The target is a DUF1273 domain-containing protein from an Oscillospiraceae bacterium.

Target sequence: MVCTFFGHSNTPYTIKATLKTILIDLIENKKVNMFYVGNEGSFDRMARDLLKELKTTHRINYYVVLAYIPQKSDDNDYTDSIYFDELNSKPHRVRIVERNKLMINKSDVVVTYVTHITGGASEFKALAERKGKIVINVSKF

Starting binder: MSLEEQEAELAERVDALEAQFPPDAARELDRIFDRYIIRYVTADPDGDGGEESVAIRREILAELRREISEFVRAVRRQ

This is the structural model for those sequences.
Amino acid sequence: MVCTFFGHSNTPYTIKATLKTILIDLIENKKVNMFYVGNEGSFDRMARDLLKELKTTHRINYYVVLAYIPQKSDDNDYTDSIYFDELNSKPHRVRIVERNKLMINKSDVVVTYVTHITGGASEFKALAERKGKIVINVSKF
Amino acid sequence: MSLEEQEAELAERVDALEAQFPPDAARELDRIFDRYIIRYVTADPDGDGGEESVAIRREILAELRREISEFVRAVRRQ
């Protein structure tokens, strides 16, 4: 199975231990072996850091899904990153939102950190629910 | 004009406006655009352009166009 992530950009790092427990359960008991993670905000960074760690002890793969092709002058490390070619037909300004929809459509499980009913993360959680994905909201643990 | 063309035209308009605006006004225009575009994109969950979603998405873009116009007028009155 495939898993992706959506959380508030200011998600507190205090949830990292809970998130790790959920990821281990998904890997070991739900046979999740592929993950797509964004590169915006603290929830995404937390998930990426945990997946990098768990890849050393479990047979999983993950990708950071970019909304934009990196510039050659960019010094960032993109060795764990991919870009979906479907975005090429979309206006630059909307690519983060379209990338998020693509990640949901390519996934079976969506792990979220959503504490209120408004905002981008809440909208993508609702989309995942409407599409019948397995949704696990970390804020409820 | 197709929904795809309207979306692209509004995105280009916002890009041009933000290049002219002070940083605070540009950030507010970003927030306005993002609120509507999330609704627009998620109103077609499978990306198949079904007839029901066309009407909803057309209305969302019409609301966005009105909100951009009102925001521009407010900024230029200052």

All structures and binding effects here are predictions from modelled interfaces, not measurements.

## Step 1: V14Q+I38Q

The binder's Val14, in helix 1, rests against target Arg93, while Ile38, in helix 2, lies on target Val97 and Glu123. With V14Q+I38Q engineered in, the target is predicted to find the binder a far looser partner. No reliable bound arrangement emerges. Putting polar amides in place of nonpolar packing groups may be the cost, though either substitution could be responsible. The starting design remains the baseline.

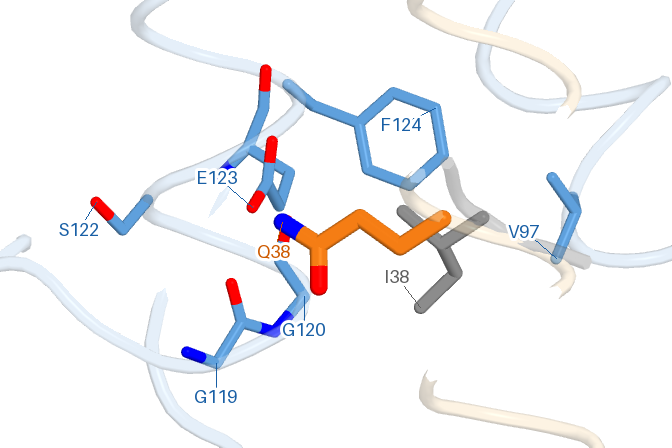
I38Q, overlaid on the earlier design's pose near target Val97, Glu123 and Phe124, with the old side chain gray, the new one orange and target residues blue. Here and below, any dashes link polar atoms that lie close in one sampled model; the text goes by what most predictions agree on, which may be fewer bonds.

## Step 2: D15W+V41Y

Binder Asp15 forms a salt bridge with target Arg93. Val41, in helix 2, sits against target Val97, Glu98 and Lys101, with a backbone hydrogen bond to the lysine. The predicted verdict on D15W+V41Y is much worse binding, and the pair is dropped. The model cannot place this binder with confidence. Tryptophan removes a charge partner for the arginine, and either aromatic ring may be too bulky for its site.

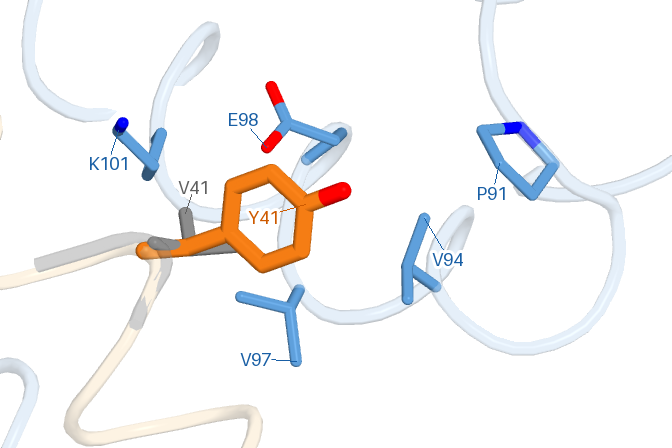
V41Y beside target Val94, Val97, Glu98 and Lys101.

## Step 3: E7G+D15A

Binder Glu7, in helix 1, lies near the like-charged target Glu98, and Asp15 pairs with target Arg93. With E7G+D15A in place, predicted binding is weaker than for the baseline, which stays.

Neither new residue keeps a steady hold on the target. Binder Ala11 leaves target Pro91, and binder Val14 and Glu18 leave Arg93, which instead meets binder Asp34 and Ile37. Binder Pro45 gains a backbone hydrogen bond to target Asn105. Helix 1 seems to lose its grip, perhaps through the missing salt bridge or glycine's poor helix propensity.

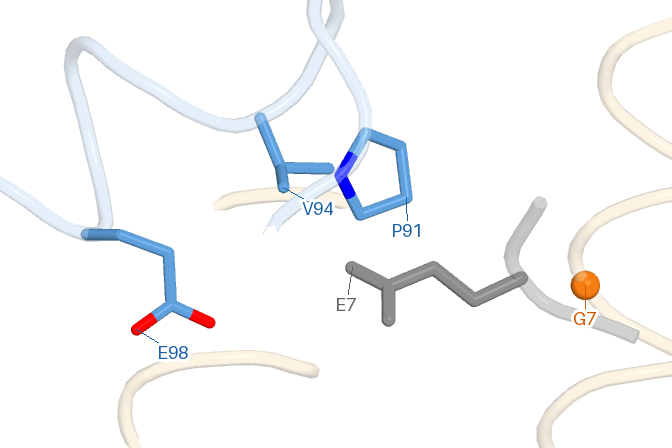
E7G near target Pro91, Val94 and Glu98.

## Step 4: D34T

Binder Asp34, in helix 2, has no lasting contact with the target in the baseline. With D34T built in, the target is expected to find the binder a tighter partner, and this becomes the baseline. Thr34 makes no lasting contact either, so the contacts do not explain the gain.

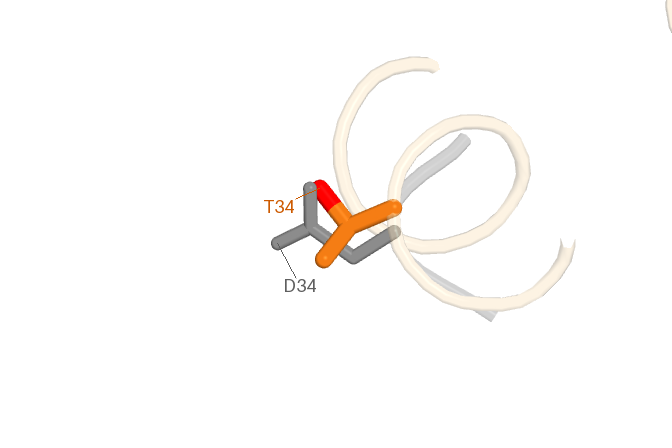
D34T, with no target residue near enough to be drawn.

## Step 5: V14A+P45M

Binder Val14 leans on target Arg93. Pro45, in helix 2, touches target Lys131 and forms a backbone hydrogen bond with it. The computed verdict on V14A+P45M is improved binding, and both substitutions are carried forward.

Ala14 still touches Arg93. Met45 keeps the backbone bond and reaches across target Lys101, Ile104 and Leu127. Binder Asp44 and Asp46 gain salt bridges to target Lys101 and Arg130, respectively. In exchange, binder Phe33 leaves target Val94, and binder Val41 loses its Glu98 contact and its bond to Lys101. Methionine's long, flexible chain plausibly covers nonpolar surface beyond proline's reach, although Ala14 may contribute too.

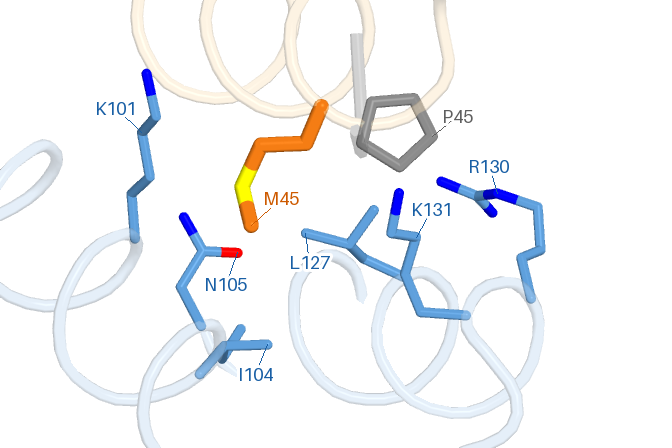
P45M among target Lys101, Ile104, Leu127 and Lys131.

## Step 6: D30L+I37E+I38T

In binder helix 2, Asp30 pairs with target Arg93, Ile37 covers target Val94 and Val97, and Ile38 meets target Val97, Glu123 and Phe124. With D30L+I37E+I38T in place, modelled binding is far weaker than for the baseline, so none is kept. No dependable complex is found. Losing a salt bridge and setting a charge against the valines are both plausible causes, but the effects cannot be separated.

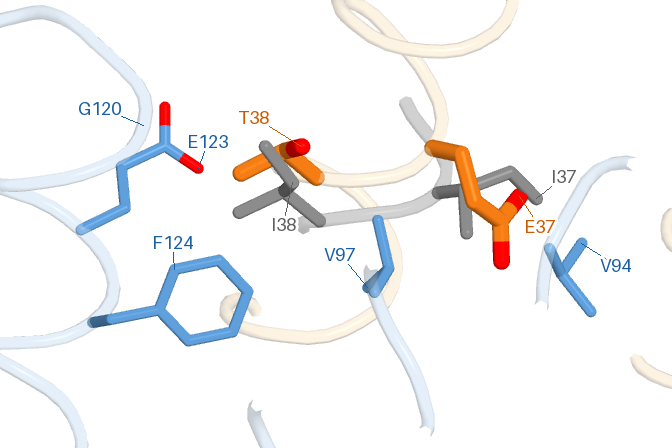
I37E and I38T facing target Val94, Val97, Glu123 and Phe124.

## Step 7: D15E+M45I

Binder Asp15 bridges to target Arg93, and Met45 spans target Lys101, Ile104 and Leu127 while its backbone bonds to Lys131. Given D15E+M45I, the target is predicted to find the binder a much looser partner, and the baseline stands.

Glu15 only grazes Arg93, despite keeping the charge. Ile45 retains the backbone bond but trades methionine's packing partners for target Arg130. Binder Ala14 loses Arg93 and Asp46 loses its Arg130 salt bridge, and new contacts from binder Ala11, Phe33 and Thr42 apparently do not compensate. Both substitutions are chemically conservative, which suggests that length and shape matter at one or both sites.

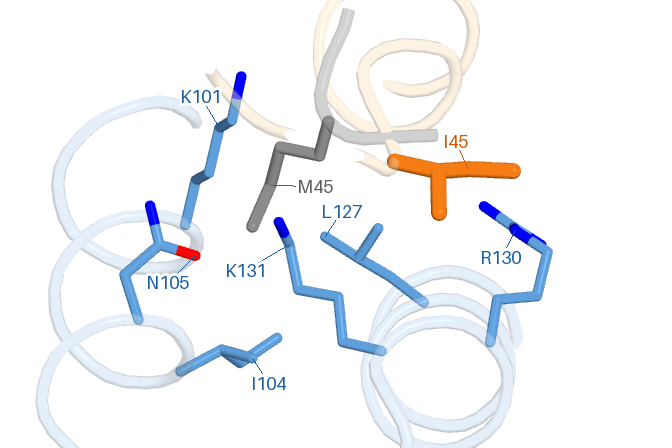
M45I near target Lys101, Ile104, Leu127 and Arg130.

## Step 8: T42V+D46E

In binder helix 2, Thr42 touches target Leu127, and Asp46 lies against target Arg130 in a salt bridge. The predicted verdict on T42V+D46E is better binding, making this the new baseline.

Val42 stays on Leu127, while Glu46 keeps the salt bridge and also reaches Leu127. Valine replaces threonine's hydroxyl with a methyl group, and glutamate adds a methylene, so either could give the leucine a more nonpolar covering.

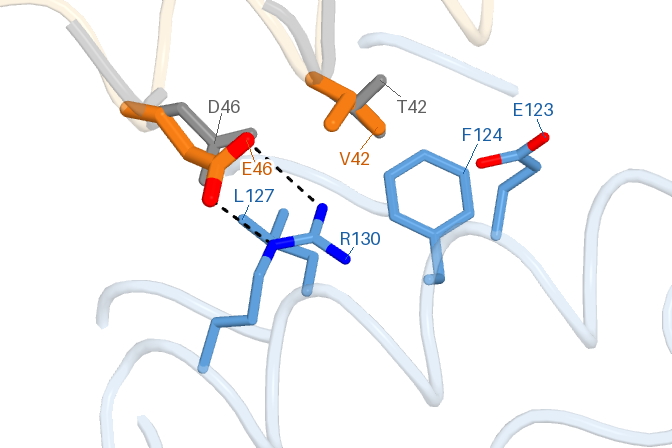
T42V and D46E beside target Phe124, Leu127 and Arg130.

## Step 9: D15L+E18R

Binder Asp15 and Glu18, a turn apart in helix 1, both form salt bridges with target Arg93. With D15L+E18R in place, binding is expected to be far weaker than for the baseline, and the pair is discarded. The binder has no convincing docked position. Removing these acids and placing a positive charge beside the target's arginine probably turns attraction into repulsion.

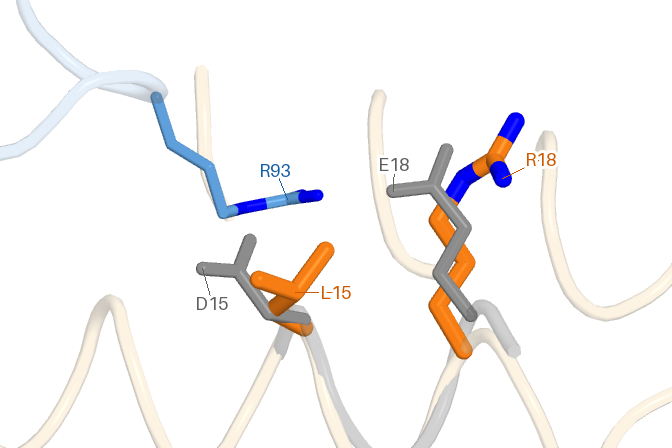
D15L and E18R around target Arg93.

## Step 10: A11L+A14F

In binder helix 1, Ala11 sits on target Pro91, and Ala14 nestles against target Arg93 with a backbone hydrogen bond. With A11L+A14F introduced, the target is predicted to find the binder a far looser partner, leaving the baseline unchanged. The model settles on no trustworthy pose. The helix probably approaches too closely here to accommodate one or both larger side chains.

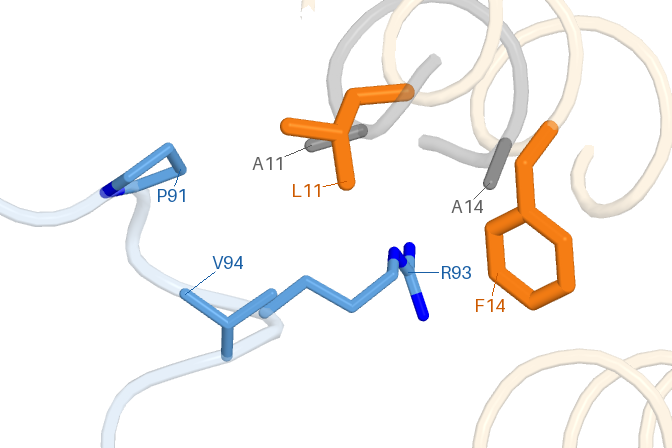
A11L and A14F next to target Pro91, Arg93 and Val94.

## Step 11: E7D+A14G+D15N

Binder Glu7 is near target Glu98, while Ala14 and Asp15 hold target Arg93. The modelled verdict on E7D+A14G+D15N is sharply worsened binding, and the set is not kept.

Asp7 just brushes target Val94. Gly14 keeps the backbone bond to Arg93 but loses the packing, and Asn15 offers a neutral hydrogen bond in place of the salt bridge. A weaker hold on the arginine is a likely cause, and all three replacements also tend to form helices less readily.

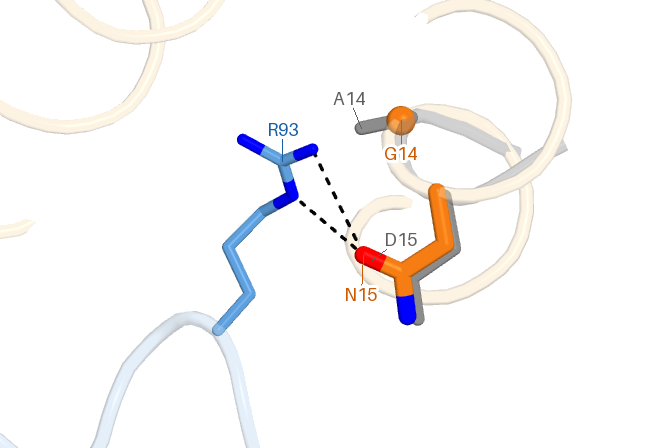
A14G and D15N beside target Arg93.

## Step 12: E7M+E46D

Binder Glu7 sits by the negative charge of target Glu98, and Glu46 lies on target Leu127 and Arg130, forming a salt bridge with the latter. With E7M+E46D in place, predicted binding is about the same as for the baseline, which is retained.

Met7 settles against target Pro91 and Val94, and binder Glu4 gains a salt bridge to target Lys90. Asp46 keeps its salt bridge but loses the packing. A gain at one end may offset a loss at the other, or both may be minor.

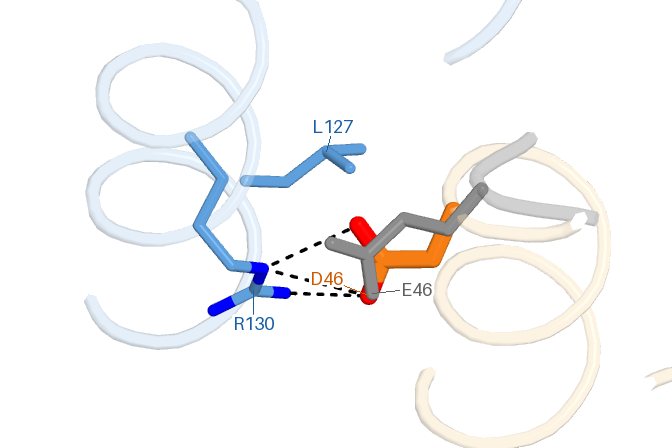
E46D near target Leu127 and Arg130.

## Step 13: E7L+A14V+I38T

Binder Glu7 neighbors target Glu98, Ala14 touches and bonds to target Arg93, and Ile38 contacts target Val97, Gly120, Glu123 and Phe124. With E7L+A14V+I38T engineered in, the target is expected to find the binder an essentially unchanged partner, so the baseline stays.

Leu7 skims target Val94, Val14 touches Arg93 without the backbone bond, and Thr38 keeps only Glu123 and Phe124. Binder Phe33 gains target Val94, and binder Val42 gains Phe124. Threonine is evidently tolerable at 38 in this setting, which points toward D30L or I37E as the problem in step 6.

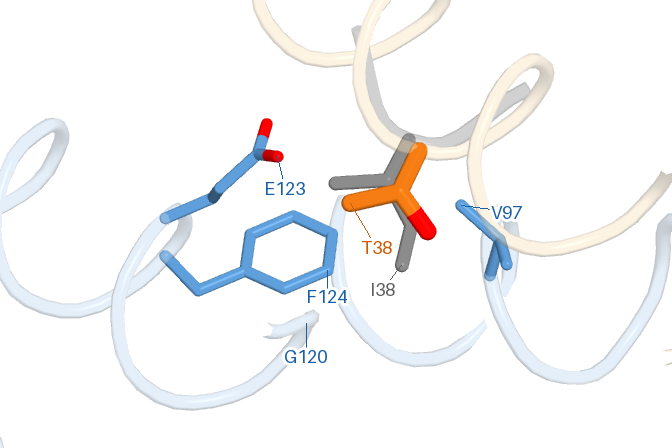
I38T among target Val97, Gly120, Glu123 and Phe124.

## Step 14: D15L+I38L

Binder Asp15 pairs with target Arg93, and Ile38 fits against target Val97, Gly120, Glu123 and Phe124. The computed verdict on D15L+I38L is far worse binding, and neither is kept. No credible bound structure results. Every variant lacking Asp15 has fared worse, so the lost salt bridge is the leading suspect, though leucine's different branching at 38 could also matter.

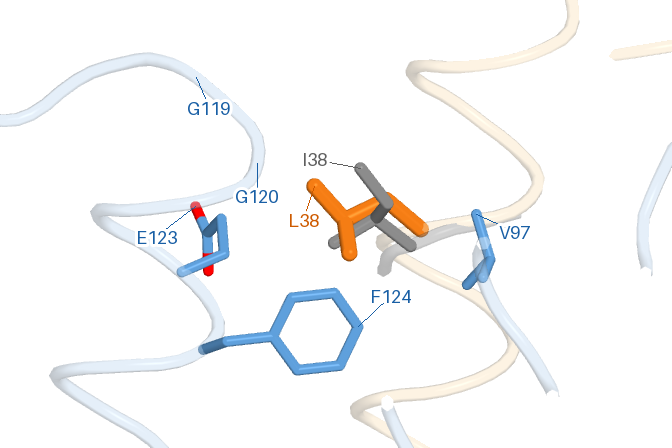
I38L against target Val97, Gly120, Glu123 and Phe124.

## Step 15: A14S+E18N+D30E

These binder positions all meet target Arg93: Ala14 through packing and a backbone bond, Glu18 and Asp30 through salt bridges. With A14S+E18N+D30E in place, predicted binding is weaker than for the baseline, which holds.

Ser14 preserves alanine's contacts and binder Phe33 gains target Val94, but Asn18 and Glu30 scarcely reach the arginine. The lost salt bridges probably account for the decline, since asparagine is uncharged and glutamate's extra length may misplace its carboxylate.

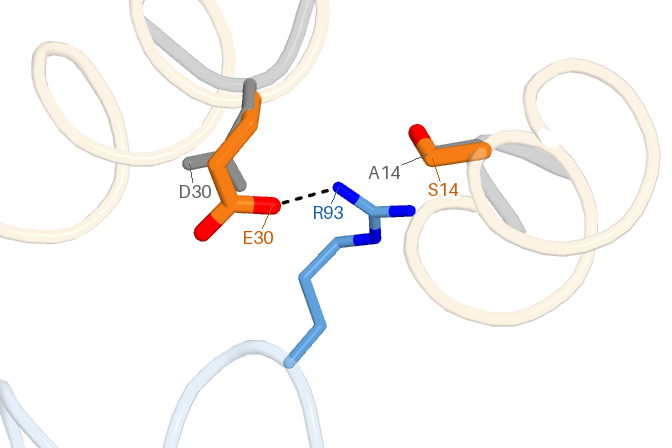
A14S and D30E around target Arg93.

## Step 16: E7V+I38T+D44E

Binder Glu7 lies close to target Glu98, Ile38 touches target Val97, Gly120, Glu123 and Phe124, and Asp44, in helix 2, pairs with target Lys101. Given E7V+I38T+D44E, the target is predicted to find the binder a tighter partner, and all three are adopted.

Val7 lightly touches target Val94. Thr38 keeps Glu123 and Phe124, and binder Val42 now reaches Phe124 too. Glu44 preserves the Lys101 salt bridge but itself comes near Glu98. Removing the charge at 7 may help, yet steps 12 and 13 did so without a net gain, and the contacts do not single out a cause.

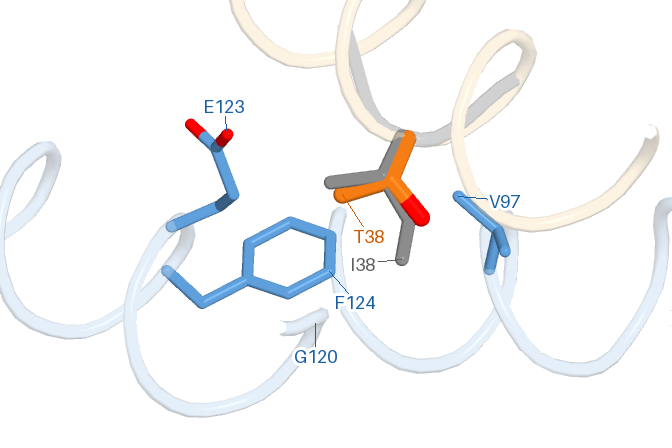
I38T beside target Val97, Gly120, Glu123 and Phe124.

## The resulting design

The best design is the one from step 16, carrying E7V+V14A+D34T+I38T+T42V+D44E+P45M+D46E. Its interface is modelled with confidence, and it is predicted to bind far better than the starting binder.

Final binder: MSLEEQVAELAERADALEAQFPPDAARELDRIFTRYITRYVVAEMEGDGGEESVAIRREILAELRREISEFVRAVRRQ

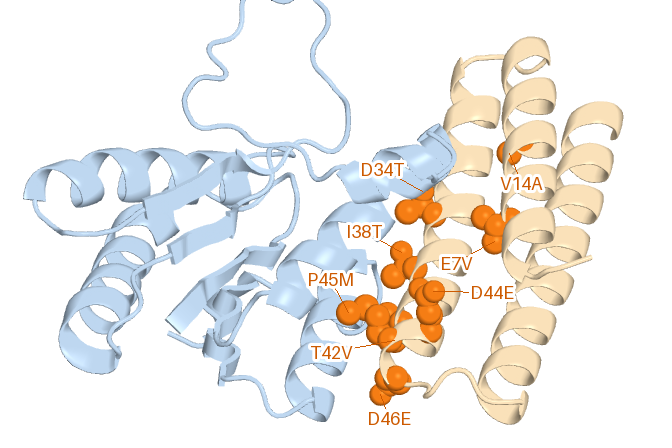
The whole final complex, with the target pale blue, the binder pale orange and side chains that differ from the start shown as orange spheres.

## What the target wants

The predictions favor an acidic cradle for target Arg93, made of binder Asp15, Glu18 and Asp30, with Phe33 packed alongside. Every variant altering one of these acids fares worse, even with an Asp-to-Glu swap, although none was changed alone. Nearby, the models favor small side chains: Ala11 against target Pro91, and alanine or valine at binder position 14.

Along binder helix 2, they favor nonpolar Ile37, Val41 and Val42 over target Val94, Val97, Phe124 and Leu127, with a branched threonine or isoleucine at 38. Further along, the preferred arrangement is a long, flexible Met45 reaching target Ile104 and Leu127, flanked by acids at 44 and 46 that pair with target Lys101 and Arg130. Binder position 7 accepts several nonpolar residues, and threonine is favored over aspartate at 34 for reasons the contacts do not reveal.

The combinations predicted to do badly argue against positive charge beside target Arg93, bulky groups at binder positions 11, 14 and 41, glycine in helix 1, a charge at 37 and isoleucine at 45.